The binder, a nanobody, covers a pocket in the tryptophan synthase alpha chain where strands form a largely hydrophobic floor and glycine-containing loops and helices form the rim. Its CDR3 loop reaches into the pocket, while CDR2 lies against the helices alongside.

Target sequence: MNKNVSDVFKEKEKVNIGYIVAGYPGIDFTKEFLLNLDKTSIDILEIGIPYSDPLADGKLISNASFIASEAGITTDTVFELLTSVKDNITKPLVFLVYYNLVFAYGVDNFIENCVKSGIKGIIIPDLPYEEAHEISEKLKKNNIAFIPLVSVTSEKRISKIASLGDGFVYAIGSLGVTGTKQVNLERLKNFISEIKNASKLPVSLGFGIRTNEDVKNMRQYADGVIIGTSIVDLTSSGNVEFTVNEINKLFEV

Starting nanobody sequence: QLQLVESGGGLVQAGGSLRLSCTASGRTFPTGWFRQGPGKEREFVARIGWISGSTYYADSVKGRFTISRDNAKNTLYLQMNSLKSEDTAVYYCAAPYPGDDDIFDLDVSWGKGTRVTVSS

Predicted structure:
Amino acid sequence: MNKNVSDVFKEKEKVNIGYIVAGYPGIDFTKEFLLNLDKTSIDILEIGIPYSDPLADGKLISNASFIASEAGITTDTVFELLTSVKDNITKPLVFLVYYNLVFAYGVDNFIENCVKSGIKGIIIPDLPYEEAHEISEKLKKNNIAFIPLVSVTSEKRISKIASLGDGFVYAIGSLGVTGTKQVNLERLKNFISEIKNASKLPVSLGFGIRTNEDVKNMRQYADGVIIGTSIVDLTSSGNVEFTVNEINKLFEV
Amino acid sequence: QLQLVESGGGLVQAGGSLRLSCTASGRTFPTGWFRQGPGKEREFVARIGWISGSTYYADSVKGRFTISRDNAKNTLYLQMNSLKSEDTAVYYCAAPYPGDDDIFDLDVSWGKGTRVTVSS
Repeated sequence: MNKNVSDVFKEKEKVNIGYIVAGYPGIDFTKEFLLNLDKTSIDILEIGIPYSDPLADGKLISNASFIASEAGITTDTVFELLTSVKDNITKPLVFLVYYNLVFAYGVDNFIENCVKSGIKGIIIPDLPYEEAHEISEKLKKNNIAFIPLVSVTSEKRISKIASLGDGFVYAIGSLGVTGTKQVNLERLKNFISEIKNASKLPVSLGFGIRTNEDVKNMRQYADGVIIGTSIVDLTSSGNVEFTVNEINKLFEV
Repeated sequence: QLQLVESGGGLVQAGGSLRLSCTASGRTFPTGWFRQGPGKEREFVARIGWISGSTYYADSVKGRFTISRDNAKNTLYLQMNSLKSEDTAVYYCAAPYPGDDDIFDLDVSWGKGTRVTVSS
């Protein structure tokens, strides 16, 4: 039985959060990676459910999702996979999934299968807080953390957004394209401080991390660090041992 | 100040070859090639992982095109062989913006493009 999301933040001051796309580069890879998750320095694993999106946008994660979807990976495929390995998983698994997919699947059925498969949290990027009350209550009743998202545009509403959520606050990091690097880092620091002042939840920072130096720099500002595209890039190799080893290099203290 | 500079385009006969290059400045790493044919939407051609080195190709170019890169020069290449008239397009290289959360709503940087014309 895997841990609850909030329990990880009670055990560690600096939490490592990784992200993979279910079924990318193949379902067998995802299965073997999950069975080896304990060998990684990832404390919480986010799992994207594939969706069909055009390859033309240039984004690696959208392309990975498209490839898995074209290979026939569905939401049911993902639930079946997770159920098959759940007794081997000790770390919390968190879905990153769009609300349109949840709604089309059936909200109650989706939550039921999250419970059965051992999902401990959910991130729904396209669901504004004004529309989240019903699903947030259903998730809470089922002991699944509804993980709130905040960005620089959320600042006036952080308390409201966080009050619906559990586990941690996902802070969407951006340095911007204008100004100096030091000015932009100061803005990021102030953003994280504002979230911590408005919420009792731990704060995890999503940032475009490419190197261990990036992790060391960003770890100072938050209770956790979230790595997306660099981990998905590693999974493109189709080699679980390589992926595990390179993940551990990224998070090395 | 992100700069992506493509080169190597030109006019070539069907069945011929061209090699495209894209050099990036700063902390960004060019990772993909895209193209836009006359009157068409931009489409994916090839991608290479900046850590893994793994490659992925559109079905229309598999076996004919090879993506590669030289990390020391921060340069991305596209070797295009057995060119067909339908390969006529402006070819763009792409790089992710450095430092932004790349799971959500991140922009991709594009070069100005290099024109490839394949004559019959």

All structures and outcomes described here are computed predictions, and none is an experimental measurement. Residues are numbered sequentially along each chain, not by an antibody scheme. Each trial makes one substitution in the current lead, initially the starting design, and is compared with that lead.

## Trial 1: D105T

D105T, in CDR3, gives a predicted gain and becomes the current lead. The aspartate only grazes target K59, whereas threonine rests against target I172. A neutral side chain with a methyl group probably suits this hydrophobic neighbour better than a carboxylate does.

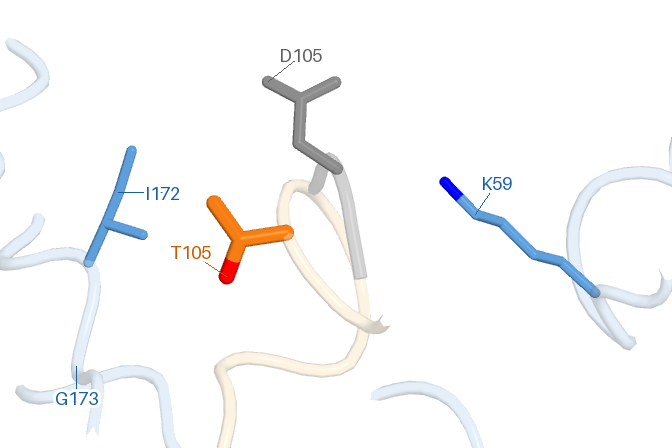
D105T beside target K59, I172 and G173, with the old side chain in gray, the new one in orange and target residues in blue. The close-ups each come from a single predicted structure, whose polar contacts are dashed; the text goes by what most predictions agree on, which may be fewer bonds.

## Trial 2: W50N

With W50N in CDR2, predicted affinity falls sharply. The tryptophan lies against target L60, R210, T229 and S230, and its backbone hydrogen-bonds to target D233. The variant cannot be placed reliably, plausibly because a small amide cannot cover the surface that the indole spans.

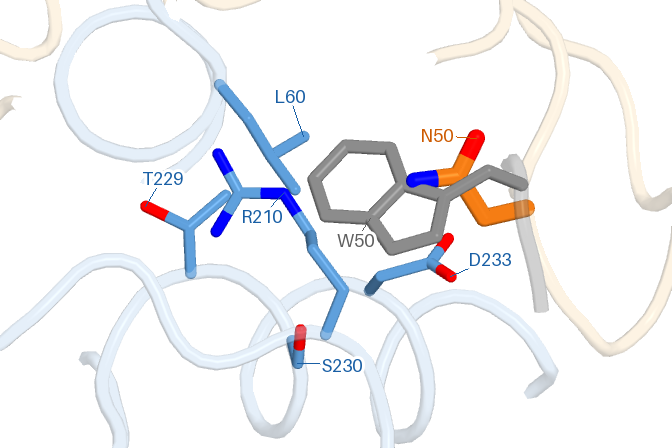
W50N laid onto the earlier design's pose, with target L60, R210, T229, S230 and D233.

## Trial 3: D101W

The CDR3 substitution D101W makes the nanobody much less likely to bind, by the model. The aspartate fits among target Y170, I172 and G206, hydrogen-bonding to Y170 and pairing backbones with target G173. No dependable pose emerges with tryptophan, which may be too bulky for this recess.

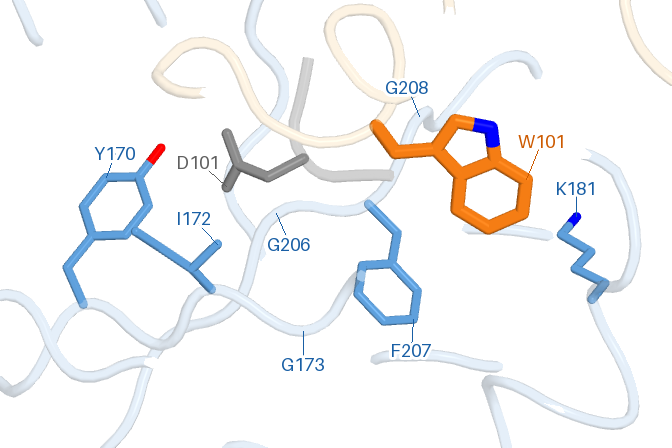
D101W among target Y170, I172, G173, K181, G206, F207 and G208.

## Trial 4: D101S

D101S, a smaller replacement at the same position, brings a large predicted loss. Serine makes neither of the aspartate's hydrogen bonds and only brushes target Y170, G173, G206 and F207. Binder D100 also loses its bonds to target S174 and G208, and binder Y97 leaves target V177, although binder I103 gains contact with target L96. This spread suggests that the aspartate helps position the surrounding loop.

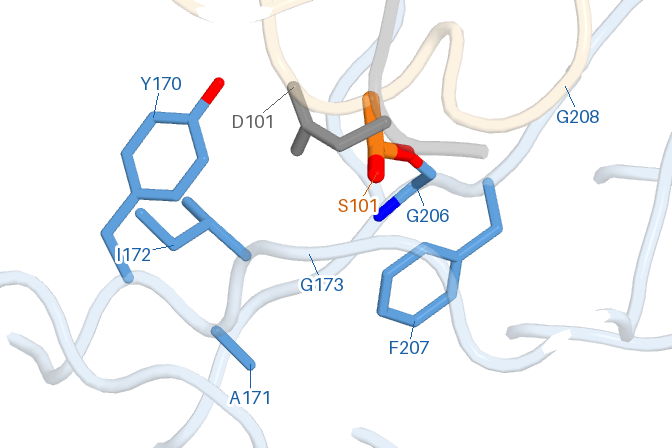
D101S with target Y170, A171, I172, G173, G206, F207 and G208.

## Trial 5: R47G

Predicted affinity falls steeply with R47G, at the base of CDR2. The arginine hydrogen-bonds to target Y24 and N63 and leans on target L60, combining a polar tip with a long aliphatic stem. Glycine offers neither and may also loosen the backbone, and the variant has no trustworthy pose.

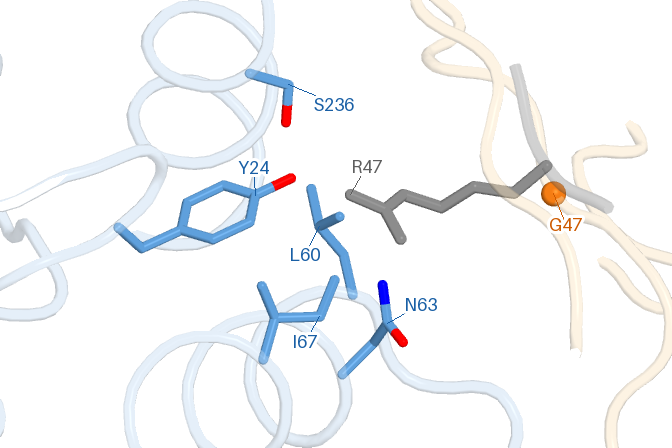
R47G near target Y24, L60, N63, I67 and S236.

## Trial 6: W50R

W50R produces a large predicted loss. The model finds no convincing arrangement to replace the tryptophan's packing across target L60, R210, T229 and S230. Arginine is long but lacks the broad ring, and its charge would lie near target R210. Together with the asparagine result, this points to a need for aromatic surface.

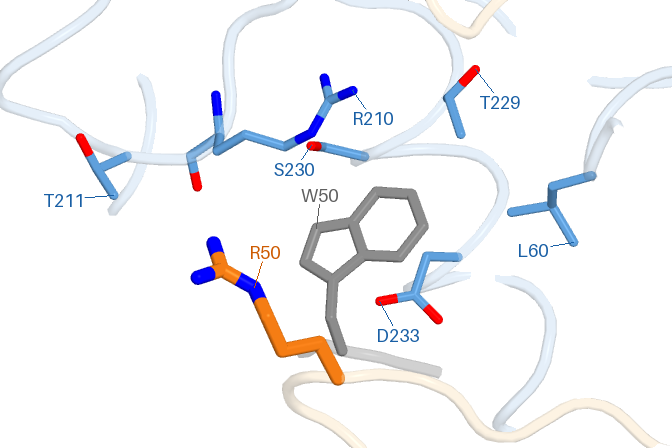
W50R superimposed on the earlier design's pose, with target L60, R210, T211, T229, S230 and D233.

## Trial 7: I51V

I51V shortens a CDR2 side chain by one carbon, and predicted affinity falls markedly. Isoleucine sits against target S230 and L234 on a rim helix, with its backbone bonded to target D233. Valine may be too short to fill that space, but its pose is too uncertain to confirm this.

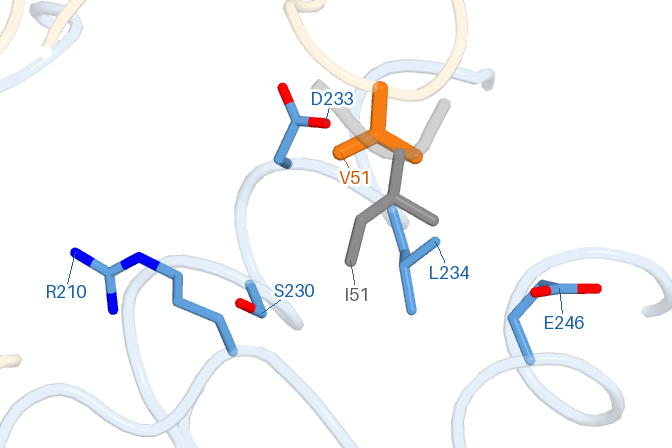
I51V beside target R210, S230, D233, L234 and E246.

## Trial 8: Y97S

Y97S, early in CDR3, leaves predicted affinity about the same and is not carried forward. Tyrosine contacts target V177, while serine has no persistent partner. Elsewhere, binder G99 and T105 gain hydrogen bonds to the backbones of target L175 and G173, respectively. These may offset the lost packing, or the ring may simply contribute little.

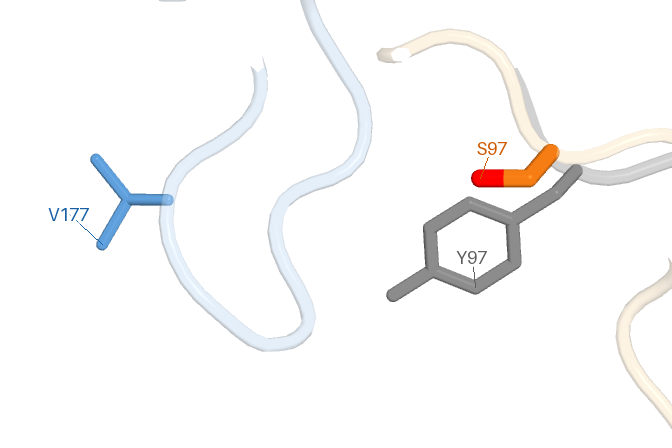
Y97S next to target V177.

## Trial 9: D101Y

By the model, D101Y leaves the design far less likely to bind. The aspartate's close fit against target Y170, I172 and G206 gives way to an unresolved pose. As with tryptophan, an aromatic ring probably crowds a place where the binder and target backbones approach closely.

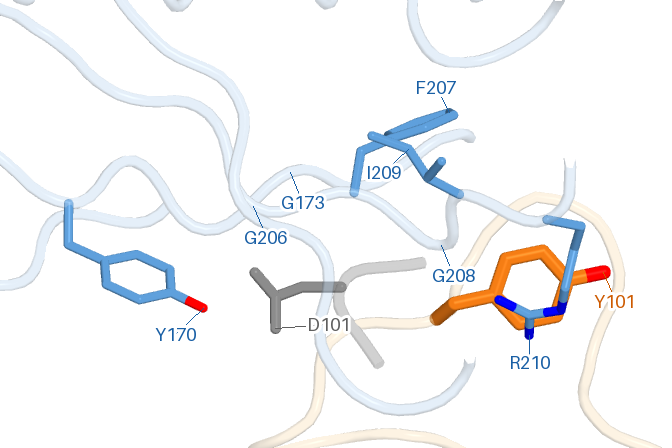
D101Y laid onto the earlier design's pose, with target Y170, G173 and G206 through R210.

## Trial 10: R47S

A large predicted loss follows R47S. Serine just reaches target N63, without the arginine's hydrogen bonds or its contact with target L60. Binder W50 also comes away from target L60 and T229, and binder Y97 from target V177, despite a new backbone bond between binder D102 and target G206. The arginine's reach seems to matter both directly and as support for the nearby tryptophan.

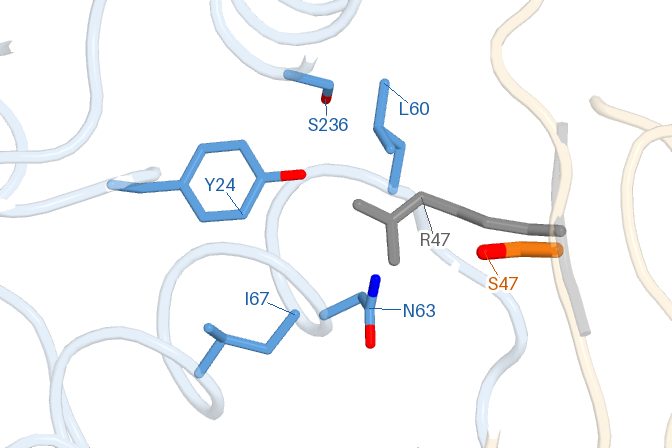
R47S near target Y24, L60, N63, I67 and S236.

## Trial 11: F104I

Predicted affinity rises with F104I in CDR3, which joins D105T in the current lead. Isoleucine meets the same target residues as phenylalanine: L96, P125, L149, Y170 and I172. Around it, binder G99, D102 and T105 gain hydrogen bonds to the backbones of target L175, G206 and G173, respectively, while binder D101 and D102 lose packing against target G206 and G208. The compact, branched side chain may let the loop settle better while still filling the hydrophobic floor.

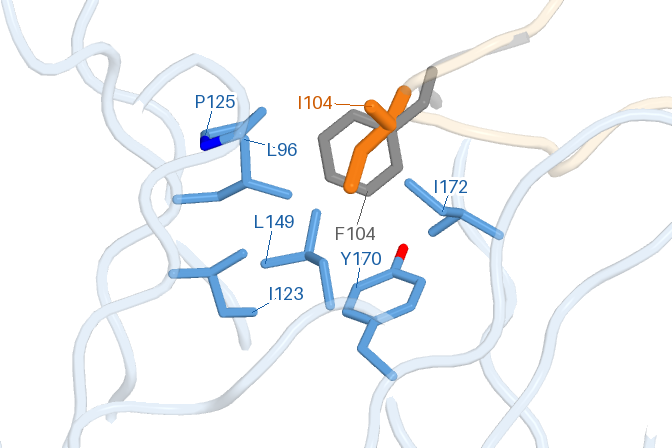
F104I among target L96, I123, P125, L149, Y170 and I172.

## Trial 12: I51L

I51L makes the design more likely to bind, by the model, and is carried forward. Leucine keeps the isoleucine's contacts with target S230 and L234 and the backbone bond to target D233. The contacts therefore do not explain the gain, though the shifted branch point may fit the helix surface better.

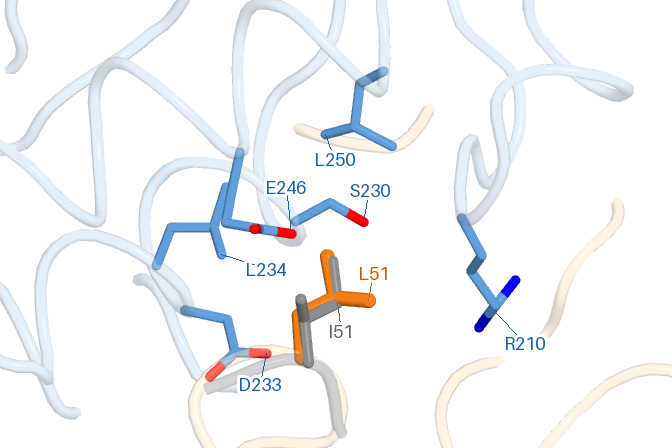
I51L beside target R210, S230, D233, L234, E246 and L250.

## Trial 13: L51Y

L51Y results in a large predicted loss. Leucine nestles against target S230 and L234, whereas the tyrosine variant cannot be positioned with confidence. Taken with valine, this suggests a narrow size window centred on leucine and isoleucine.

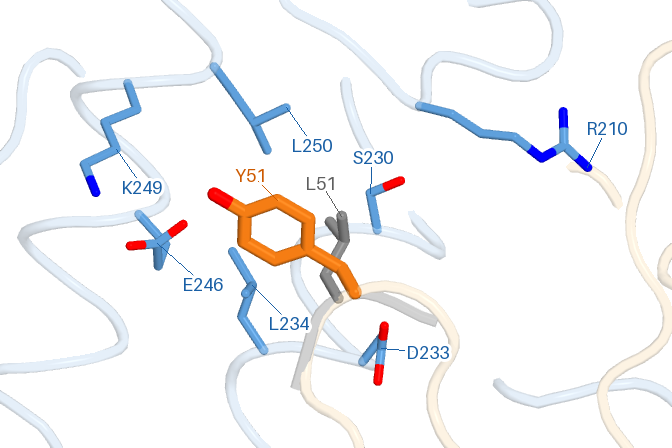
L51Y superimposed on the earlier design's pose, with target R210, S230, D233, L234, E246, K249 and L250.

## Trial 14: D101M

With D101M, predicted affinity falls far below that of the current lead. In this lead the aspartate contacts target I172 and F207 and pairs backbones with target G173. Methionine keeps these interactions and extends its packing to target A171, G173, L205 and G206. However, binder T105 loses its bond and packing with target G173, and binder F34 leaves target A56. The added bulk appears to come at the expense of other contacts.

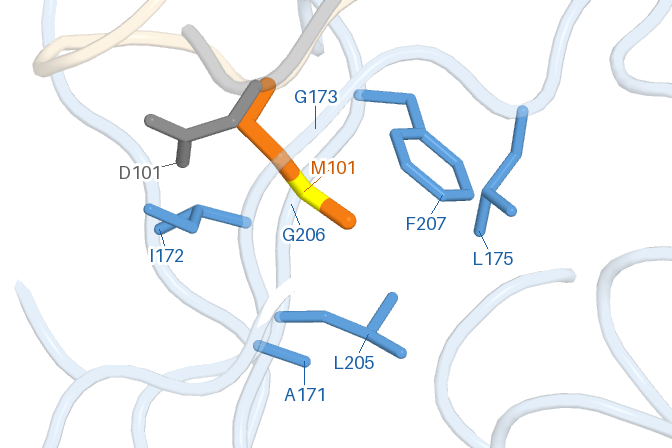
D101M among target A171, I172, G173, L175, L205, G206 and F207.

## Trial 15: I104M

The I104M variant is much less likely to bind, by the model. Methionine retains target L96, P125, L149 and Y170 as neighbours but misses I172. Binder D101 and T105 lose their hydrogen bonds to target G173, and binder R47 loses its bond to target Y24, while binder F34 picks up target D57. A flexible, unbranched chain may brace CDR3 less well than isoleucine does.

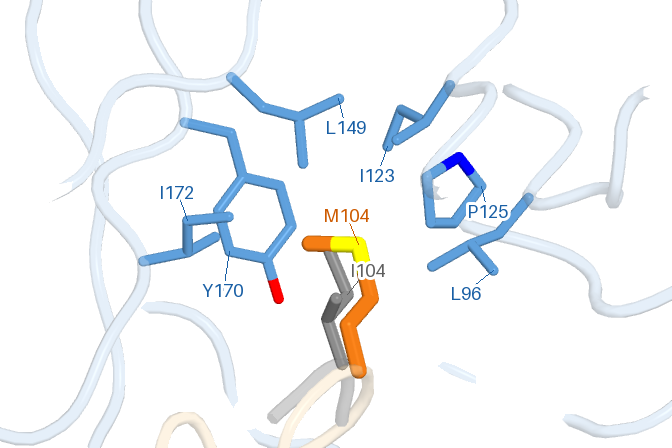
I104M among target L96, I123, P125, L149, Y170 and I172.

## Trial 16: D101S

D101S, now made in a lead carrying I104 and L51, again gives a large predicted loss. Serine hydrogen-bonds to target Y170 and still touches I172, but lacks the aspartate's contact with target F207 and its backbone pairing with G173. Binder T105 and F34 detach from target G173 and A56, respectively, although binder I103 gains target L96. A bond to Y170 is apparently not enough to stand in for aspartate.

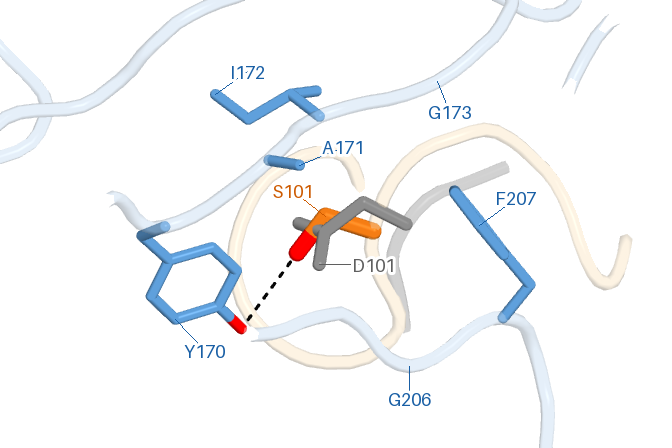
D101S with target Y170, A171, I172, G173, G206 and F207.

## Trial 17: S52A

S52A, in CDR2, leaves predicted affinity essentially unchanged, and the current lead keeps its serine. Alanine gives up the hydroxyl's hydrogen bonds and the packing at target D233, but preserves the backbone bond to it and touches target S237. Binder S54 gains a hydrogen bond to target S236. The hydroxyl seems dispensable, perhaps because these new contacts compensate.

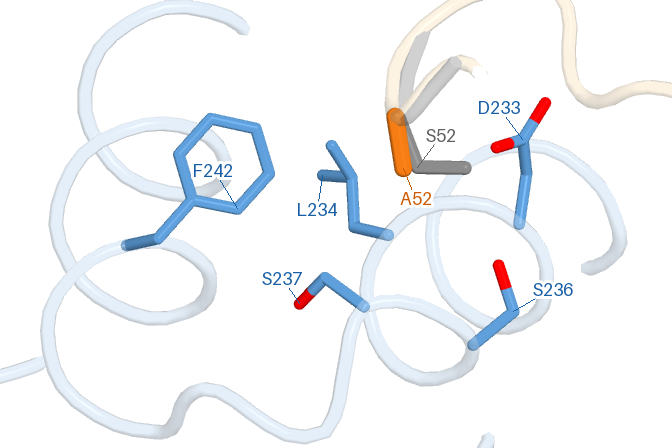
S52A beside target D233, L234, S236, S237 and F242.

## Final design

The best design of the series carries I51L, F104I and D105T, and its predicted affinity is far above that of the starting design.

Final sequence: QLQLVESGGGLVQAGGSLRLSCTASGRTFPTGWFRQGPGKEREFVARIGWLSGSTYYADSVKGRFTISRDNAKNTLYLQMNSLKSEDTAVYYCAAPYPGDDDIITLDVSWGKGTRVTVSS

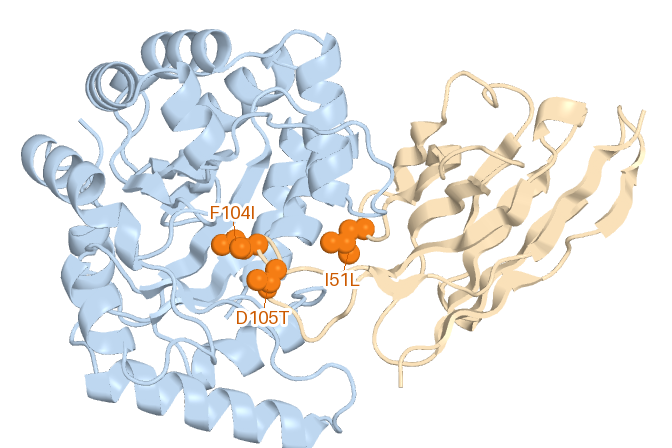
The whole final complex, with the target in pale blue, the binder in pale orange and the substituted side chains L51, I104 and T105 as orange spheres.

## What the predictions favor

In the pocket, the predictions favor a CDR3 that combines hydrophobic packing with hydrogen bonds to the backbone of the target's loops. Binder position 104 does best with isoleucine, ahead of phenylalanine and methionine, and position 105 prefers neutral threonine to aspartate. Position 101 favors aspartate over every small, aromatic or flexible hydrophobic replacement tried, even one that touches more of the target.

On the helical rim, the model favors a long hydrogen-bonding arginine at binder position 47, a broad tryptophan ring at 50 and a medium aliphatic side chain, preferably leucine, at 51. Binder positions 52 and 97 tolerate the smaller residues tried. The substitutions to avoid, on these predictions, are short side chains at 47, polar or charged replacements at 50, smaller or aromatic ones at 51, methionine at 104 and loss of the aspartate at 101.